Client: The target is Topoisomerase I damage affected protein 2 from Komagataella: MKIEETKQINIESLPLEKDLLVEKIKSAVEDPELELGPELVKKLISEILGELTSKSSLHKFFVNVVRIQGVEGDNLNICNTSGGHWDQHKDGLLNFKVEVEGGILMVSIVWLRSQ

The starting antibody Fv, numbered sequentially along its heavy (H:) and light (L:) chains, is: VH: EVQLQQSGPELVQPGASVKISCKTSGYRVPKLVIHWVKQSHGKSLEWIGGIQLKNGKTSYKQSFKDKATLTVDKSSSTAYMELNSLTSEDSAVYYCATKSLRYWGQGTLVTVSA VL: DILLTQSPAILSVSPGERVSFSCRASQSLILSLHWFQQRINGSPRLLIEYGDLLRSGIPSRFSGSGSGTDFTLTINSVESEDIADYYCQQRDPYSMTFGSGTKLEIK

Predicted structure:
């Protein structure tokens, strides 16, 4: 398993330590009771959002996960590009590429300060 | 595919202890977590705790920490739950379950006689 | 402490009717609500995970919906084998709780 941070915007405004999110990603994908599939993705989203909302009631959060399976050994070029119209000092984005046995998870995390 | 076979019914006196077994079969991954669930007559289900077959690591619901003790025997792929200091409030059906509660044992009736 | 309130306690329907089971959480849940069936003298049976993911082997007449604090299990056309108690369940990383249950009866 390999976790690569592929983009960050305004990371200093993230309301928790980034490493907590990395640990939630590891915990979900290493869960011995779940296989790569829609249940694992929903658990991952639930745990990331749970951690974020426990640290801040002043933000809205959005988490998107793309699960890619069944494509190994080919030259697969996958790009995930995100954009937003937001407050450049309060809001931000963090993207991960997570390589696991059987596939790839592209994880996008957005935080927006709601006031 | 996983199957869970629990030990048979127990009739015990107040203050005693009881040990319930849950034997796993058909599974091939030693990473399974065995969860234990209580169901009192006419009431809902209550999670007690869980134990990892691989390493015996446990987690407990706070209200059960002093009531239940979870152990495993790796060689027989069997999980155990011991209930101590039994009272009438401990009379219930107890289930084991695994793989995120996807597979359940048949239940073990424990009756604590007055 | 997340409380799950199921209502009503008893649903009485005729065969072939559409029935819906309600589960309300005391706090907003994030994709972590699940549904179980328990027939008389049977063990609980997982029907739906994470709100709307139907378990393998469960008839397609079962479905789940909802988000936040309000969740629904639906049986599109009730069959006699569906007579059972139905429980919702949540899996917060720090706790695991079940609802009080709804009994399904045939009129």
């Amino acid at each position: 398993m390999k976790i690569e941070e592929t983009k960050q915007i305004n990371i200093e405004s993230l309301p928790l330590e980034k490493d907590l999110l990395v640990e939630k990603i590891k915990s979900a994908v290493e869960d011995p009771e779940l296989e790569l599939g829609p249940e694992l993705v929903k658990k991952l989203i639930s745990e990331i959002l749970g951690e974020l909302t426990s640290k801040s009631s002043l933000h809205k959060f959005f988490v998107n996960v793309v699960r890619i399976q069944g494509v190994e050994g080919d030259n697969l070029n996958i790009c995930n590009t995100s954009g937003g119209h937001w407050d450049q000092h309060k809001d931000g984005l963090l993207n991960f590429k997570v390589e696991v046995e059987g596939g790839i998870l592209m994880v996008s995390i957005v935080w927006l300060r709601s006031q | 595919e996983v199957q869970l076979q629990q030990s048979g019914p127990e009739l015990v006196q107040p203050g005693a202890s009881v040990k319930i077994s849950c034997k796993t079969s058909g599974y091939r991954v030693p990473k399974l977590v065995i969860h234990w669930v209580k169901q009192s007559h006419g009431k809902s289900l209550e999670w007690i705790g869980g134990i990892q077959l691989k390493n015996g690591k446990t987690s407990y619901k706070q209200s059960f920490k002093d009531k239940a003790t979870l152990t495993v025997d790796k060689s027989s792929s069997t999980a155990y739950m011991e209930l101590n200091s039994l009272t009438s409030e401990d009379s219930a059906v107890y289930y084991c379950a695994t793989k995120s509660l996807r597979y359940w044992g048949q239940g073990t009736l424990v009756t604590v006689s007055a | 402490d997340i409380l799950l309130t199921q209502s009503p306690a008893i649903l009485s329907v005729s065969p072939g009717e559409r029935v819906s089971f309600s589960c309300r959480a005391s706090q907003s849940l994030i994709l972590s609500l699940h549904w179980f069936q328990q027939r008389i003298n049977g063990s609980p049976r997982l029907l739906i995970e994470y709100g709307d993911l139907l378990r393998s082997g469960i008839p397609s007449r079962f479905s789940g919906s909802g988000s936040g604090t309000d969740f629904t299990l639906t049986i599109n056309s009730v069959e006699s084998e569906d007579i059972a108690d139905y429980y919702c369940q949540q899996r917060d990383p720090y706790s695991m709780t079940f609802g009080s249950g709804t009994k399904l009866e045939i009129k």

Consultant: Structures and binding effects alike are predicted from modelled interfaces, not measured.

Client: Is binding to the target preserved in the H:p.Arg102Ser variant?

Consultant: No, it's predicted to be reduced. H:Arg102, in CDR-H3, only grazes target Glu33, Leu34 and Glu39, and serine makes no lasting contact. Losing a positive charge beside those glutamates may be the cost, even though L:Arg55 gains a salt bridge with target Glu39. The starting design remains the current lead.

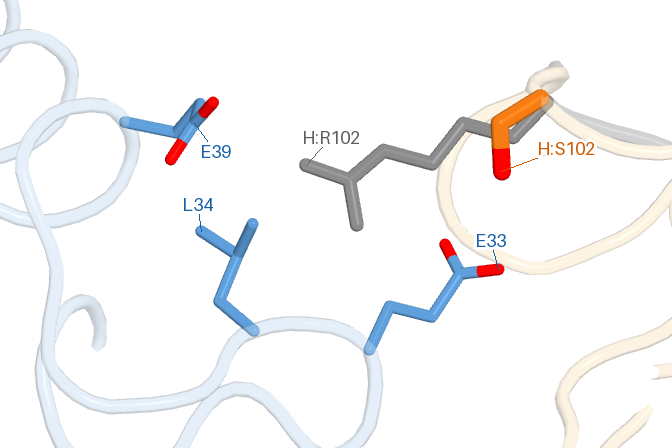
H:p.Arg102Ser near target Glu33, Leu34 and Glu39, with the old side chain gray, the new one orange and target residues blue. Dashes in these pictures mark polar contacts in a single prediction; a bond that most other predictions lack is treated as absent in the text.

Client: Does L:p.Leu53Trp give better affinity than the current lead has?

Consultant: No, much poorer predicted affinity. L:Leu53, in CDR-L2, rests against Pro38, Glu39 and Lys42 on a target helix. With tryptophan, the antibody can't be placed reliably, so there are no new contacts to read. The large ring may simply not fit where leucine does.

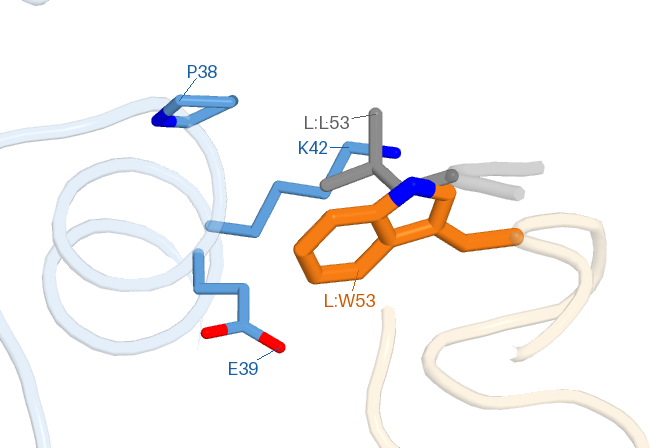
L:p.Leu53Trp beside target Pro38, Glu39 and Lys42.

Client: How would you characterise the impact of H:p.Arg102Lys/L:p.Glu49Tyr/L:p.Tyr50His/L:p.Leu53Val on the bound state?

Consultant: The modelled bound state is strongly destabilised, and its geometry becomes uncertain. Removing framework L:Glu49 should ease repulsion from target Glu39, and lysine keeps the charge at H:102. But L:Tyr50 lies across target Glu39, Lys42 and Lys43, with a backbone hydrogen bond to Lys42. Shrinking both it and L:Leu53 could undermine that packing, though the effects can't be separated.

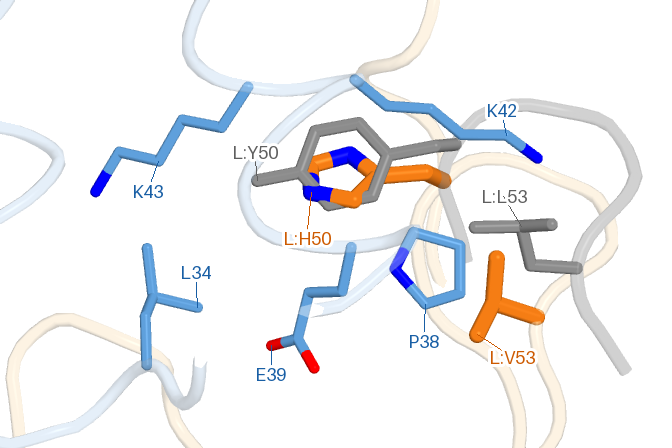
L:p.Tyr50His and L:p.Leu53Val with target Leu34, Pro38, Glu39, Lys42 and Lys43.

Client: I only have budget for variants that improve binding. Does H:p.Val33Thr/H:p.Gln52Ala/H:p.Arg102Ser/L:p.Arg91Gln qualify?

Consultant: It doesn't; predicted binding drops sharply, and no dependable complex emerges. H:Val33, in CDR-H1, sits against target Glu33, and threonine makes that position more polar. H:Gln52 and L:Arg91 have no stable target contacts to lose. H:p.Arg102Ser alone costs less, so the other changes probably add to the damage.

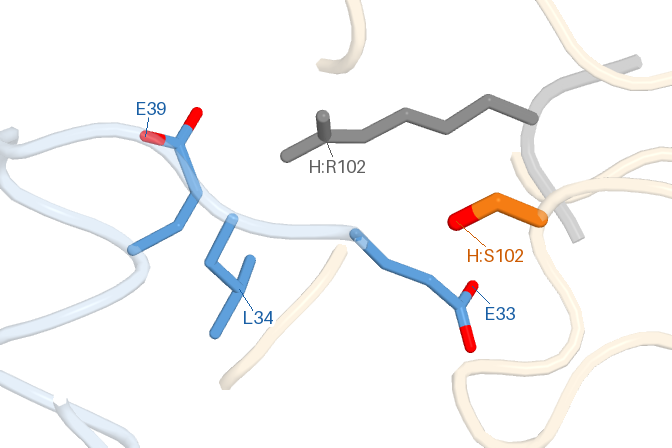
H:p.Arg102Ser near target Glu33, Leu34 and Glu39.

Client: After L:p.Tyr50Phe/L:p.Leu53Met, how well does this antibody bind?

Consultant: Probably far less well than before, and the model can't settle on a placement. Both changes look conservative: one removes a hydroxyl, and the other swaps a branched side chain for a flexible one. Yet both original residues touch target Glu39 and Lys42, which suggests that this patch needs a precise fit.

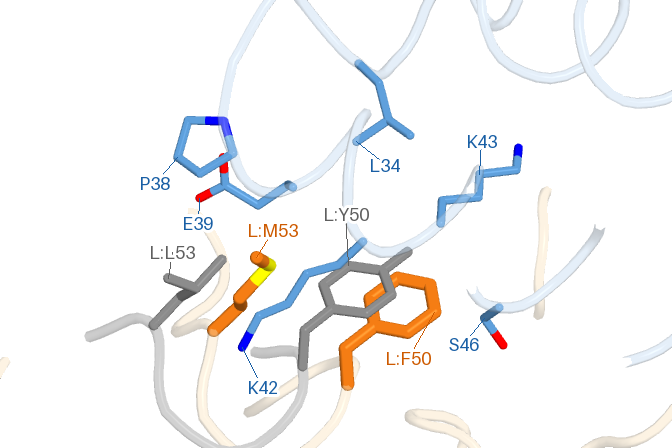
L:p.Tyr50Phe and L:p.Leu53Met with target Leu34, Pro38, Glu39, Lys42, Lys43 and Ser46.

Client: Is binding preserved with H:p.Val33Ala/L:p.Ser32His/L:p.Asp52Asn/L:p.Leu53Met?

Consultant: No, it's predicted to be greatly reduced, with no trustworthy bound structure. L:Asp52 forms a salt bridge with target Lys42, which neutral asparagine cannot keep. Alanine offers target Glu33 less surface, histidine adds bulk where L:Ser32 brushes target Ser46, and L:Leu53 is replaced again. Any of these could contribute.

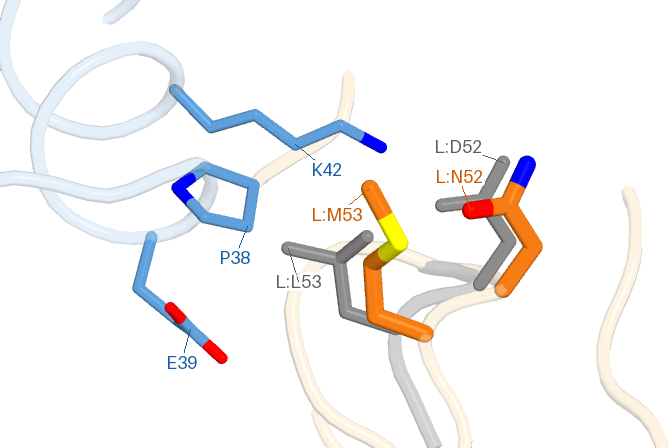
L:p.Leu53Met and L:p.Asp52Asn laid onto the earlier design's pose, beside target Pro38, Glu39 and Lys42.

Client: Does H:p.Val33Arg/L:p.Ile30Glu give better affinity than the current lead has?

Consultant: No, the computed affinity is far poorer, and the docking is unresolved. L:Ile30, in CDR-L1, nestles against target Ser46 and Leu49, with a backbone hydrogen bond to Ser46. A charged glutamate seems a poor partner for that leucine. Arginine at H:33 could in principle pair with target Glu33, but may be too long for the space.

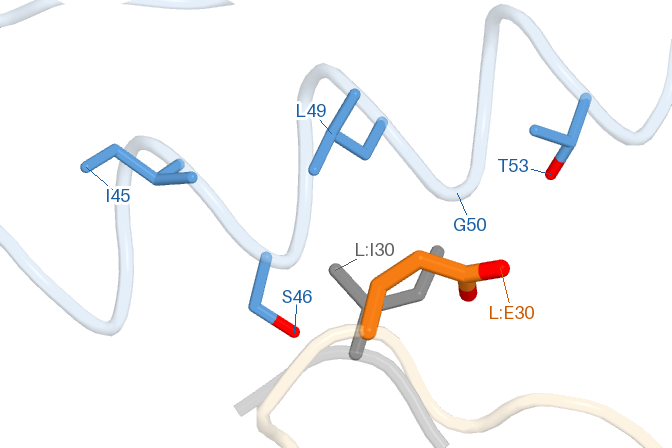
L:p.Ile30Glu with target Ile45, Ser46, Leu49, Gly50 and Thr53.

Client: What does H:p.Val33Leu/H:p.Ser100Thr/H:p.Arg102Asn/L:p.Leu53Asn do to the bound state?

Consultant: It's heavily destabilised in the prediction, leaving the arrangement in doubt. H:Val33 touches target Glu33 and H:Ser100 makes a backbone hydrogen bond to it; both grow larger while H:102 loses its charge. Asparagine at L:53 also puts a polar group by target Pro38. Either region could be responsible.

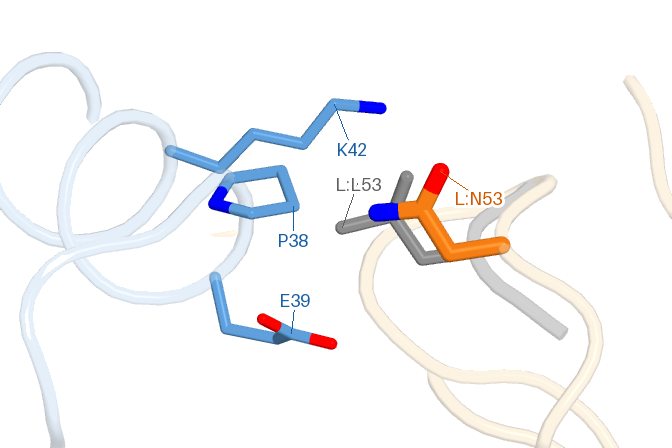
L:p.Leu53Asn laid onto the earlier design's pose, beside target Pro38, Glu39 and Lys42.

Client: Does H:p.Arg102Trp/L:p.Leu53Glu earn a place in my budget?

Consultant: It doesn't; expected binding falls steeply, without a credible binding mode. Glutamate at L:53 might reach target Lys42, but it would also face target Glu39, already close to L:Glu49. With H:Arg102's positive charge gone too, repulsion is a plausible explanation, as is tryptophan's bulk.

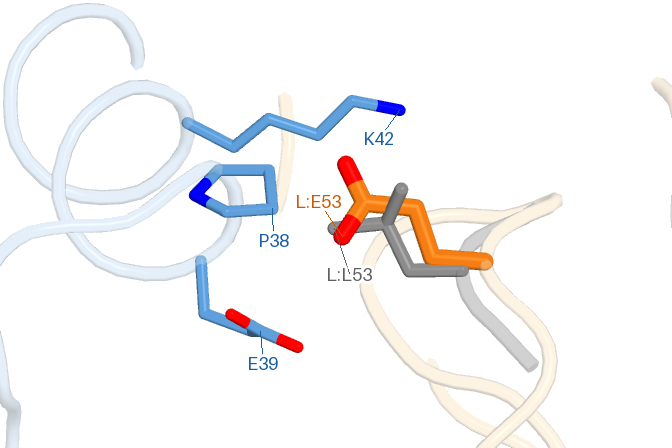
L:p.Leu53Glu laid onto the earlier design's pose, beside target Pro38, Glu39 and Lys42.

Client: How well does it bind after H:p.Lys99His/H:p.Ser100Lys?

Consultant: Probably much less well, and its position on the target is uncertain. Both original CDR-H3 residues make backbone hydrogen bonds to Glu33, in an acidic target loop. The pair effectively moves a positive charge along by one position and leaves a ring at H:99, which might disturb those bonds. This variant can't tell us which change matters.

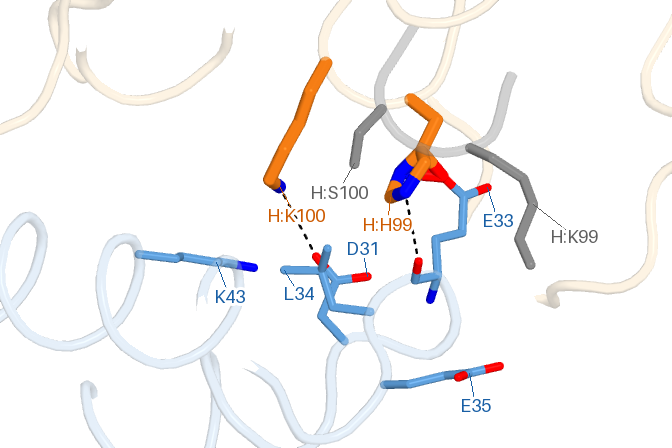
H:p.Ser100Lys and H:p.Lys99His with target Asp31, Glu33, Leu34, Glu35 and Lys43.

Client: Is binding preserved with H:p.Lys31Glu/L:p.Ile30Val/L:p.Leu31Phe/L:p.Leu53Lys?

Consultant: No, predicted binding is severely reduced, and no reliable structure results. H:Lys31 skims target Pro32, so glutamate brings negative charge toward the acidic loop, while lysine at L:53 could repel target Lys42. The other changes reshape the contacts of L:Ile30 with target Ser46 and Leu49, and of L:Leu31 with target Lys42 and Ile45. No single cause can be isolated, and the starting design still leads.

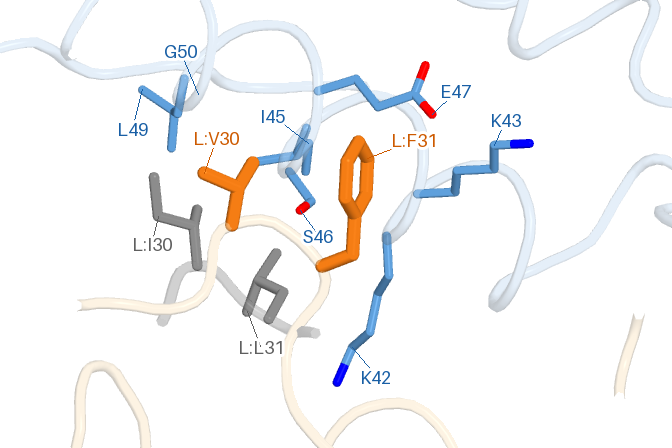
L:p.Leu31Phe and L:p.Ile30Val laid onto the earlier design's pose, with target residues including Lys42, Ile45, Ser46 and Leu49.

Client: Does L:p.Leu29Val give better affinity than the current lead has?

Consultant: Yes, better predicted affinity. L:Leu29 has no persistent target contact, whereas valine makes a backbone hydrogen bond to target Ser46. L:Leu31 now touches and hydrogen-bonds to Ser46 too, and L:Ile30 reaches target Gly50. Backbone bonds from L:Ile30 to Ser46 and L:Tyr50 to target Lys42 disappear. The smaller side chain may let CDR-L1 settle better against the helix. This becomes the current lead.

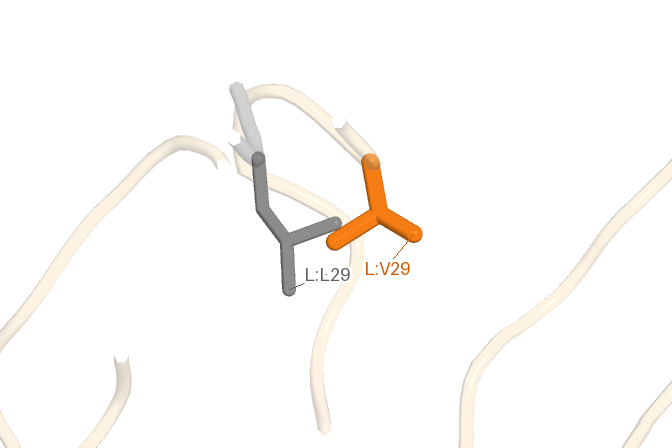
L:p.Leu29Val, with no target residue close enough to be drawn.

Client: How does H:p.Ile34Thr/H:p.Ser100Lys/L:p.Leu31Tyr/L:p.Arg91Gln affect the bound state?

Consultant: The modelled bound state is stabilised. H:Lys100 trades serine's backbone bond for a salt bridge with target Asp31 and lies along target Glu33 and Leu34, despite nearby target Lys43. L:Tyr31 keeps the Ser46 hydrogen bond and Ile45 contact, shifting its other packing from Ser46 to target Lys42. H:Thr34 and L:Gln91, like their predecessors, make no steady contact.

Elsewhere, H:Lys31 meets target Pro32, H:Leu32 meets target Glu33, and H:Val33 gains a backbone bond to Glu33. The H:His35 bond to Glu33 goes, as do the L:Val29 bond to Ser46 and the L:Ile30 contact with Gly50. No change can take sole credit, but H:p.Ser100Lys and L:p.Arg91Gln both appear in earlier losing variants, so context evidently matters. All four carry forward in the current lead.

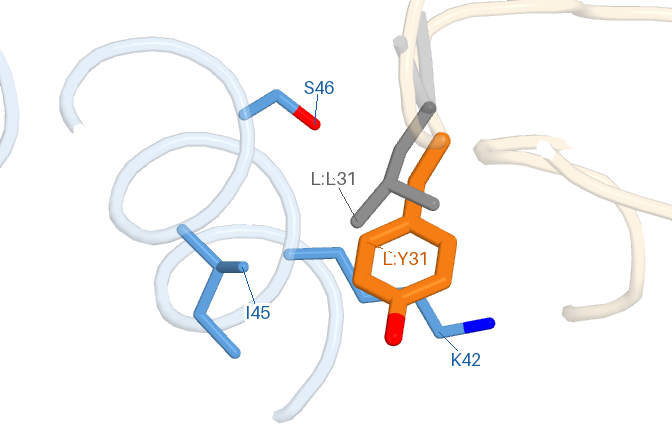
L:p.Leu31Tyr with target Lys42, Ile45 and Ser46.

Client: On the same budget, does L:p.Ser95Pro qualify?

Consultant: It doesn't; predicted binding goes down. Neither residue at this CDR-L3 position holds a target contact, but L:Asp92 now comes close to target Glu47. Proline may reshape the loop and bring those negative charges together. The current lead stays.

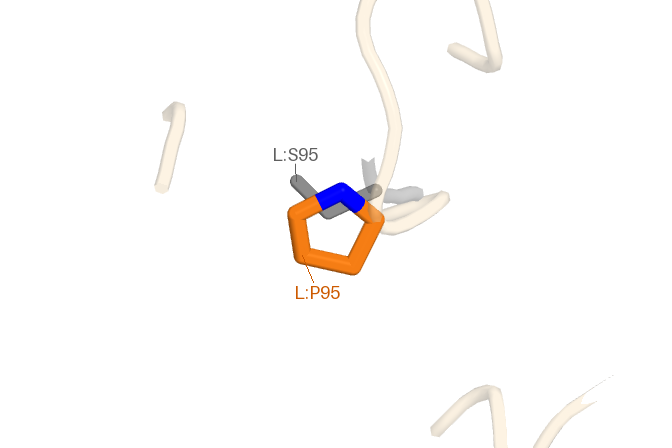
L:p.Ser95Pro, with no target residue close enough to be drawn.

Client: After L:p.Asp92Leu/L:p.Pro93Ser, how well does it bind?

Consultant: Probably better than before. L:Asp92 has no stable target contact, whereas leucine leans against target Ser46 and removes a negative charge from the vicinity of target Glu47. Position L:93 stays out of contact, though losing proline could relax the loop. Their shares can't be separated, and both join the current lead.

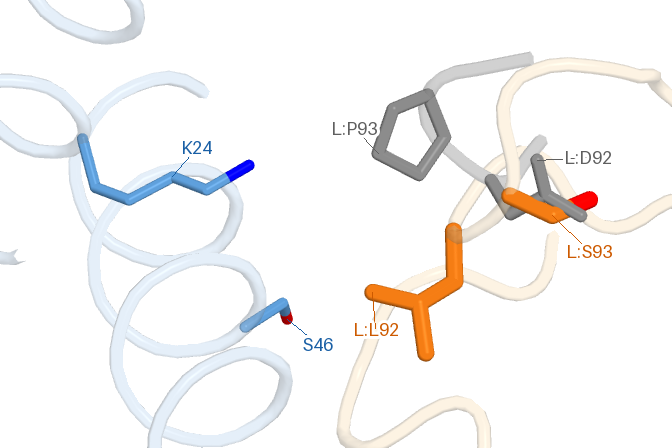
L:p.Asp92Leu and L:p.Pro93Ser with target Lys24 and Ser46.

Client: Is binding preserved with L:p.Tyr94Leu/L:p.Met96Phe?

Consultant: Yes, essentially preserved in the prediction. Neither CDR-L3 position engages the target consistently before or after, which fits the lack of effect. The current lead is kept.

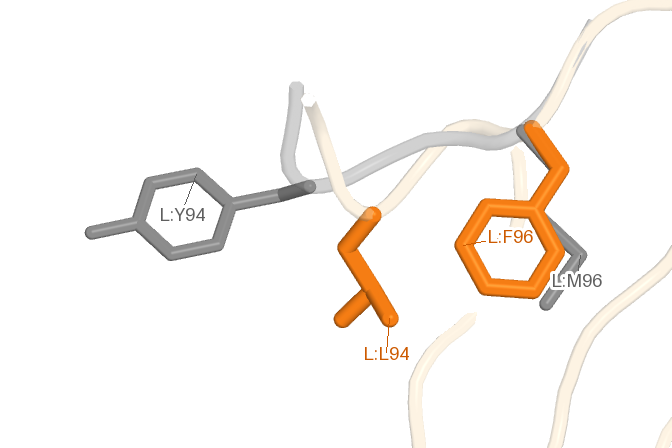
L:p.Tyr94Leu and L:p.Met96Phe, with no target residue close enough to be drawn.

Client: Which design comes out best overall?

Consultant: The one carrying H:p.Ile34Thr/H:p.Ser100Lys/L:p.Leu29Val/L:p.Leu31Tyr/L:p.Arg91Gln/L:p.Asp92Leu/L:p.Pro93Ser. It is predicted to bind far better than the starting design, with a confidently modelled interface. Its sequence is: VH: EVQLQQSGPELVQPGASVKISCKTSGYRVPKLVTHWVKQSHGKSLEWIGGIQLKNGKTSYKQSFKDKATLTVDKSSSTAYMELNSLTSEDSAVYYCATKKLRYWGQGTLVTVSA VL: DILLTQSPAILSVSPGERVSFSCRASQSVIYSLHWFQQRINGSPRLLIEYGDLLRSGIPSRFSGSGSGTDFTLTINSVESEDIADYYCQQQLSYSMTFGSGTKLEIK

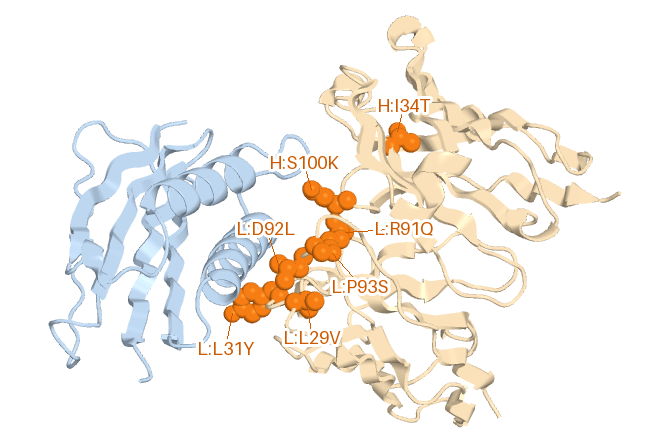
The final complex, with the target pale blue, the binder pale orange and side chains that differ from the start as orange spheres.

Client: What does this target want from a binder?

Consultant: The predictions favor positive charge and backbone hydrogen bonds at its acidic loop. H:Lys99 pairs with target Glu35 and H:Lys100 with target Asp31, while H:Val33 and H:Lys99 make backbone bonds to target Glu33. Arginine also does better than serine at H:102.

On the target's helical surface, they favor closely fitted nonpolar and aromatic side chains: L:Leu53 against Pro38, Glu39 and Lys42, L:Tyr50 across Glu39, Lys42 and Lys43, L:Tyr31 against Lys42 and Ile45, L:Ile30 against Ser46 and Leu49, and L:Leu92 against Ser46. Acidic L:Asp52 complements target Lys42, and valine at L:29 seems to help position CDR-L1.

They argue against tryptophan at L:53, proline at L:95 and, tentatively, added negative charge near the target's glutamates. Every variant replacing L:Leu53, L:Tyr50 or H:Val33 fares far worse, so those are best left alone, although only L:p.Leu53Trp shows the effect in isolation.